Side-chain edits in a minibinder against the HMA domain of mercuric reductase

The HMA domain of mercuric reductase from Lysinibacillus sphaericus presents a largely polar site, where a binder must compete with water for hydrogen bonds. A loop running from Gly9 to Cys12 leads into a helix bearing Thr13, Gly14, Cys15, Lys17 and His18, and neighboring loops supply Tyr35, Arg36, Asn61 and Tyr62.

Target sequence: NKFKVNISGMTCTGCEKHVESALEKIGAKNIESSYRRGEAVFELPDDIEVESAIKAIDEANYQAG

The starting design is a 94-residue minibinder that faces this site with helices 1 and 3.

Starting sequence: DRLRREILKQAREMLEFNYEKIVRANGESLSDEVRRERDKFVERHAERLAEKMLRDVRREGDIFKVMGKYSNRFNRAPPKSLADLERAVNRLAQ

The two are predicted to dock like this:
Amino acid sequence: NKFKVNISGMTCTGCEKHVESALEKIGAKNIESSYRRGEAVFELPDDIEVESAIKAIDEANYQAG
Amino acid sequence: DRLRREILKQAREMLEFNYEKIVRANGESLSDEVRRERDKFVERHAERLAEKMLRDVRREGDIFKVMGKYSNRFNRAPPKSLADLERAVNRLAQ
């Protein structure tokens, strides 16, 4: 399942790496994030809900959704 | 060292992003002149901001946490002018 999520609070490539690391930890694949577009695109296994990705981004101190 | 160079790169990115955000919010395009002034602004502040960030990273031990703190400072209370941005940067770099 492929998702695109809006993210506020990223201003640099370090922020992108943080978001990507958080998404990798929950099992996301093919992750692309952009602080300039304020978004991330990724795939989740069927047994992982998009809400888990939103929570992971929020726990990394960015605002998803 | 490598950590210092990485933090400096990120400080430059933050300063550029926030500068450009204000320019666009004021209805201006990123002309060559605006980009030159942006670069001067970045060079005036990048090293001092990066030094402060580096000290915070060394104290905190968590580069991601520190990066989030600095990035969110401008997101939560966006400066409305370049002068406000410069004042906020000067405060952060103390």

All structures and binding effects described here are computed, and experiments would be needed to confirm them. Each mutant is made from, and compared with, the working design, meaning the best design up to that point.

Ser71His replaces a helix 3 serine that rests against target Thr11 and hydrogen-bonds to its side chain and to the target backbone at Gly9 and Thr11. The edit is predicted to be severely damaging and is not kept. No reliable binding arrangement emerges. A small hydroxyl can approach the loop closely, whereas an imidazole ring probably lacks the room.

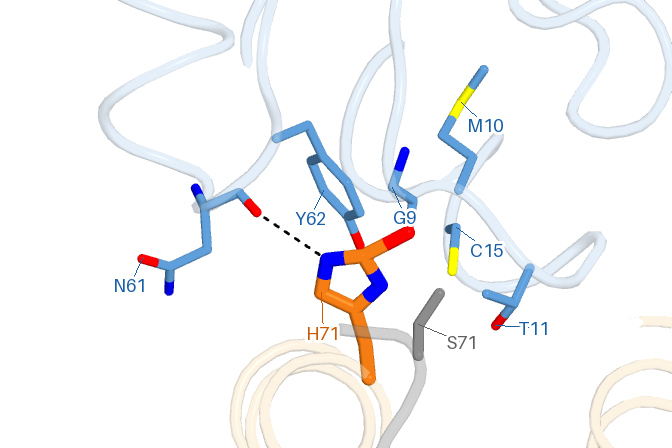
Ser71His, with the old side chain in gray, the new one in orange, and target Gly9, Met10, Thr11, Cys15, Asn61 and Tyr62 in blue. These views use one predicted model apiece and draw its polar contacts as dashes; some don't hold up in repeat predictions, and the text doesn't count them.

Met14Thr shortens a helix 1 residue that lies against target Thr11 and Cys12. The change is predicted to be tolerated without benefit, so methionine stays. Threonine touches Thr11 and hydrogen-bonds to it but no longer reaches Cys12, and binder Ser71 loses its bond to the Thr11 backbone. The gains and losses may roughly cancel.

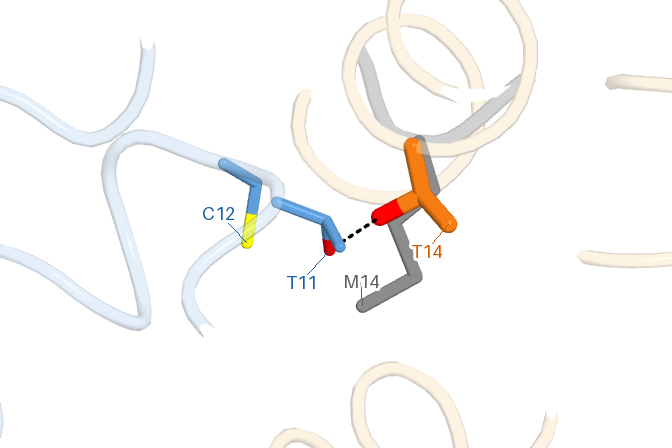
Met14Thr beside target Thr11 and Cys12.

Met14Trp and Ser71Thr together enlarge both of these neighbors of target Thr11. The mutant is predicted to bind far worse and is set aside. It cannot be placed on the target with confidence. Either the bulky indole or the added methyl group could crowd the loop, and their effects cannot be separated.

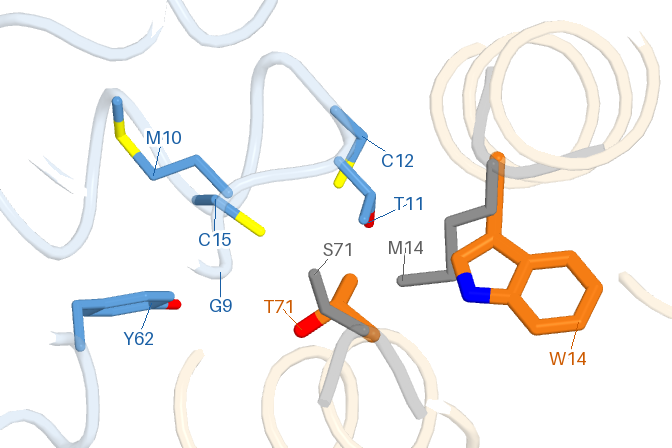
Met14Trp and Ser71Thr with target Gly9 to Cys12, Cys15 and Tyr62.

Glu20Trp replaces a helix 1 glutamate that forms a salt bridge with target Arg36, while Phe64Gln replaces a helix 3 ring lying against target Lys17 and His18. The calculation strongly disfavors the pair, which is dropped. There is no dependable model of its contacts. Loss of the charge pair, loss of nonpolar packing, or both could be responsible.

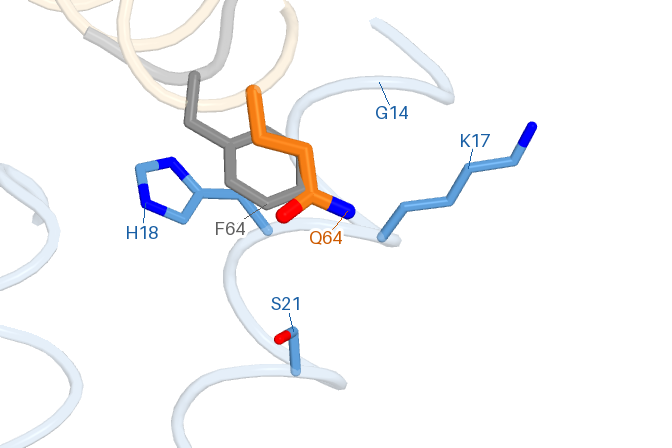
Phe64Gln near target Gly14, Lys17, His18 and Ser21.

Phe64Tyr adds a hydroxyl to the same ring beside target Lys17 and His18. Predicted binding is essentially unchanged, and the working design keeps phenylalanine. Tyrosine preserves both contacts, suggesting that the hydroxyl is easily accommodated. Elsewhere, binder Gln10 gains hydrogen bonds to the target helix, while binder Glu6 loses its salt bridge with Lys17.

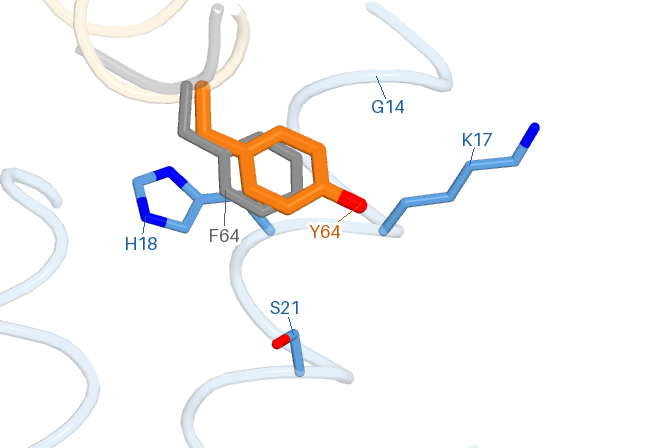
Phe64Tyr with target Gly14, Lys17, His18 and Ser21.

Asn75Leu removes a helix 3 amide that touches target Gly9 and hydrogen-bonds to target Gln63. The predicted effect is negative, and the edit is discarded. Leucine contacts target Ser8 and Gly9, but its side chain cannot hydrogen-bond. Binder Arg76 picks up a bond to Gln63, which apparently does not make up for losing a compact polar group beside the loop.

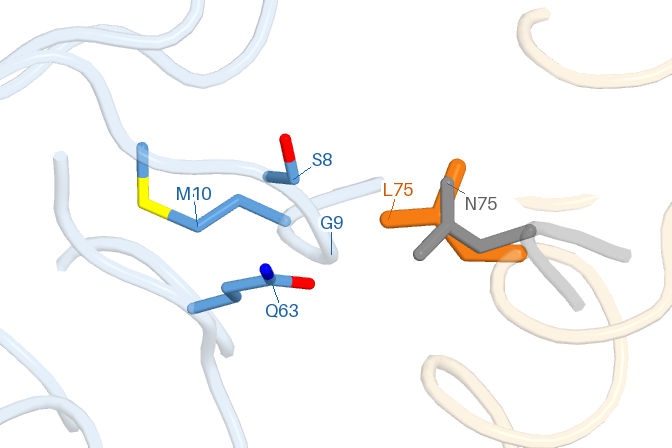
Asn75Leu beside target Ser8, Gly9, Met10 and Gln63.

Phe17His alters a helix 1 ring that sits against target Thr11, Tyr35 and Arg36. It is predicted to impair binding and is not adopted. Histidine retains the Thr11 and Tyr35 contacts but loses Arg36. The smaller, more polar ring probably covers this patch less well.

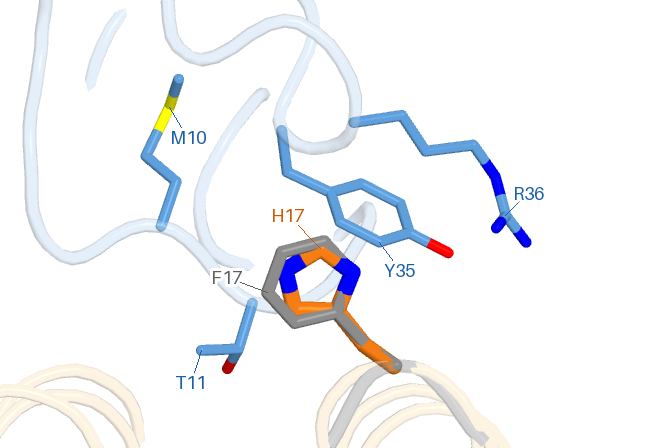
Phe17His among target Met10, Thr11, Tyr35 and Arg36.

Asn75Lys puts a long, charged side chain in place of the asparagine that meets target Gly9 and Gln63. This mutant is disfavored by the calculation, so asparagine remains. Lysine touches and hydrogen-bonds to Gln63 but gives up Gly9. Taken with the leucine result, this suggests that the position needs both hydrogen bonding and a close fit to the loop.

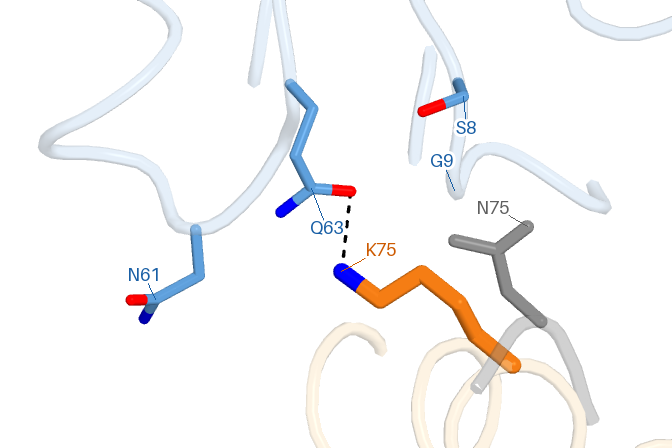
Asn75Lys with target Ser8, Gly9, Asn61 and Gln63.

Gly68Met adds a side chain where helix 3 only grazes target Tyr62. The mutant is predicted to bind worse and is not carried forward. Methionine reaches target Asn61, but binder Met14 loses contact with target Cys12, and binder Ser71 loses its bond to the backbone of target Thr11. The added bulk may hold the binder away from the loop.

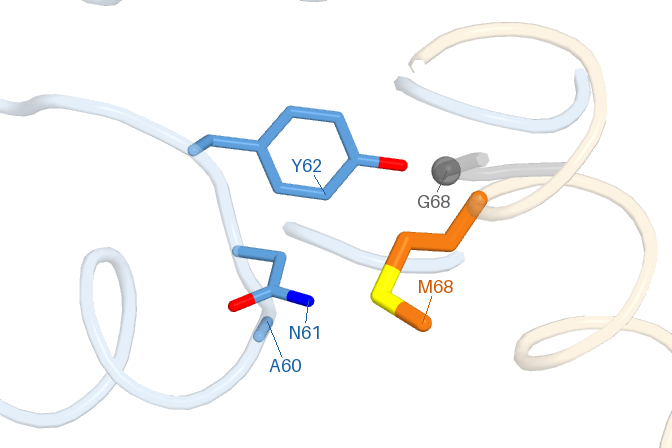
Gly68Met facing target Ala60, Asn61 and Tyr62.

Phe17Gln and Asn75His change, respectively, the ring against target Thr11, Tyr35 and Arg36 and the amide against target Gly9 and Gln63. Their joint predicted effect is strongly negative, and neither is kept. The calculation yields no trustworthy bound structure. Both positions are sensitive to other single edits, so both may contribute.

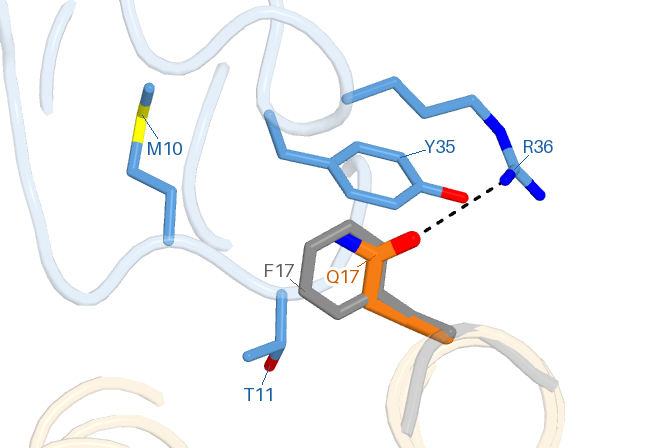
Phe17Gln near target Met10, Thr11, Tyr35 and Arg36.

Gln10Asn removes one methylene from a helix 1 side chain that contacts target Cys12 and Gly14. The edit is predicted to improve binding and enters the working design. Asparagine still touches Cys12 and now hydrogen-bonds to target Thr13 and the Gly14 backbone. The shorter amide seems better placed for the start of the target helix. Binder Phe17 loses contact with target Arg36, as it does in several tolerated and damaging mutants, so that loss alone says little about the outcome.

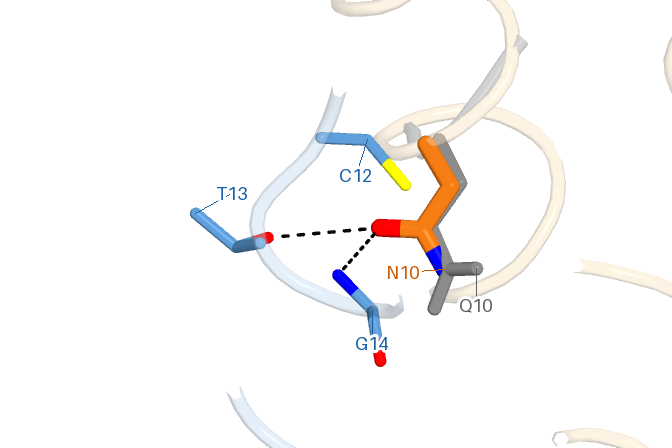
Gln10Asn beside target Cys12, Thr13 and Gly14.

Glu16Lys reverses the charge of a helix 1 residue that forms a salt bridge with target Arg36 in the working design. The reversal is predicted to be damaging, and glutamate is retained. Lysine places a positive charge near the arginine, probably turning attraction into repulsion.

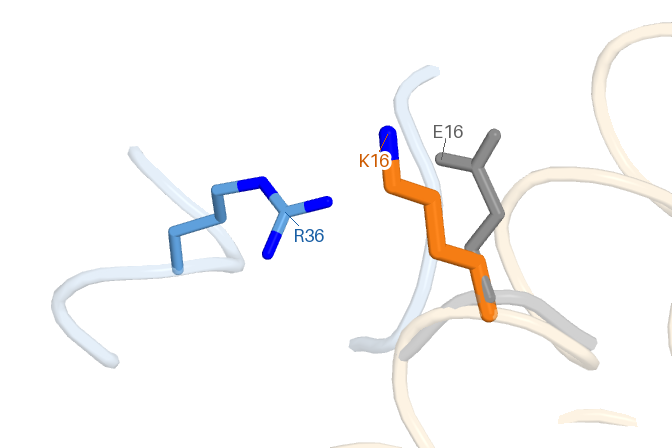
Glu16Lys opposite target Arg36.

Asn18Ile makes a helix 1 residue nonpolar where it has only marginal contact with target Thr11. This edit is predicted to be advantageous and joins Gln10Asn in the working design. Isoleucine also scarcely reaches Thr11, so its direct contacts do not explain the gain. Binder Phe17 regains target Arg36, and binder Asn75 bonds to the target backbone at Gly9 instead of to Gln63. Meanwhile, binder Asn10 loses its bond to target Gly14, and binder Met14 leaves target Cys12. A small shift in how the helices sit is one possible cause.

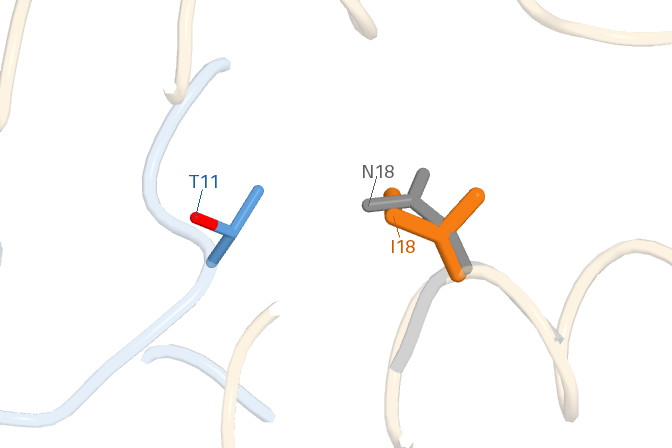
Asn18Ile near target Thr11.

Ile63Phe and Phe64Pro change adjacent residues of helix 3. Binder Ile63 has no consistent target contact, whereas Phe64 now lies against target Lys17, His18 and Ser21. The pair is slightly favored by the calculation, and both edits are kept. Phe63 settles against target Gly14, and Pro64 maintains contact with Lys17 and His18. Binder Asn10 recovers its Gly14 bond and binder Met67 meets target Cys12, although binder Asn72 loses its bond to the backbone of target Asn61. The new ring may cover surface left open by the glycine, and proline may be acceptable this near the start of a helix, but neither edit can be credited alone.

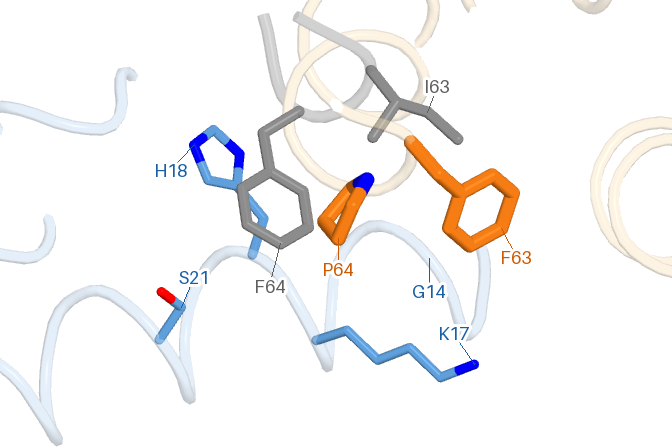
Ile63Phe and Phe64Pro with target Gly14, Lys17, His18 and Ser21.

The best design overall carries Gln10Asn, Asn18Ile, Ile63Phe and Phe64Pro. It is predicted to bind far better than the starting design, and its interface is modelled with confidence.

Final sequence: DRLRREILKNAREMLEFIYEKIVRANGESLSDEVRRERDKFVERHAERLAEKMLRDVRREGDFPKVMGKYSNRFNRAPPKSLADLERAVNRLAQ

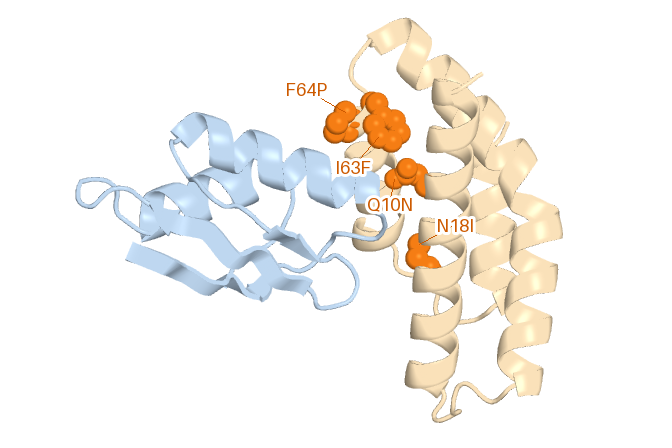
The final complex, with the target in pale blue, the binder in pale orange, and side chains that differ from the start as orange spheres.

Against this target, the predictions favor compact polar side chains where the binder meets exposed backbone: Ser71 and Asn75 along the loop containing target Gly9 and Thr11, and Asn10 at the start of the target helix. Binder Glu6, Lys9 and Glu13 also make polar contacts with that helix, although no mutant tests them. Around target Thr11, Tyr35 and Arg36, the favored binder has a nonpolar aromatic ring at position 17, isoleucine at 18 and an acidic residue at 16, with Glu20 also pairing with the arginine.

Binder positions 14 and 64 allow some latitude. Threonine is tolerated at 14 and tyrosine at 64, while Pro64 combined with Phe63 brings a slight predicted gain. The predictions argue against added bulk at binder positions 68 and 71, a smaller polar residue at 17, a nonpolar or long charged side chain at 75, and a positive charge facing target Arg36.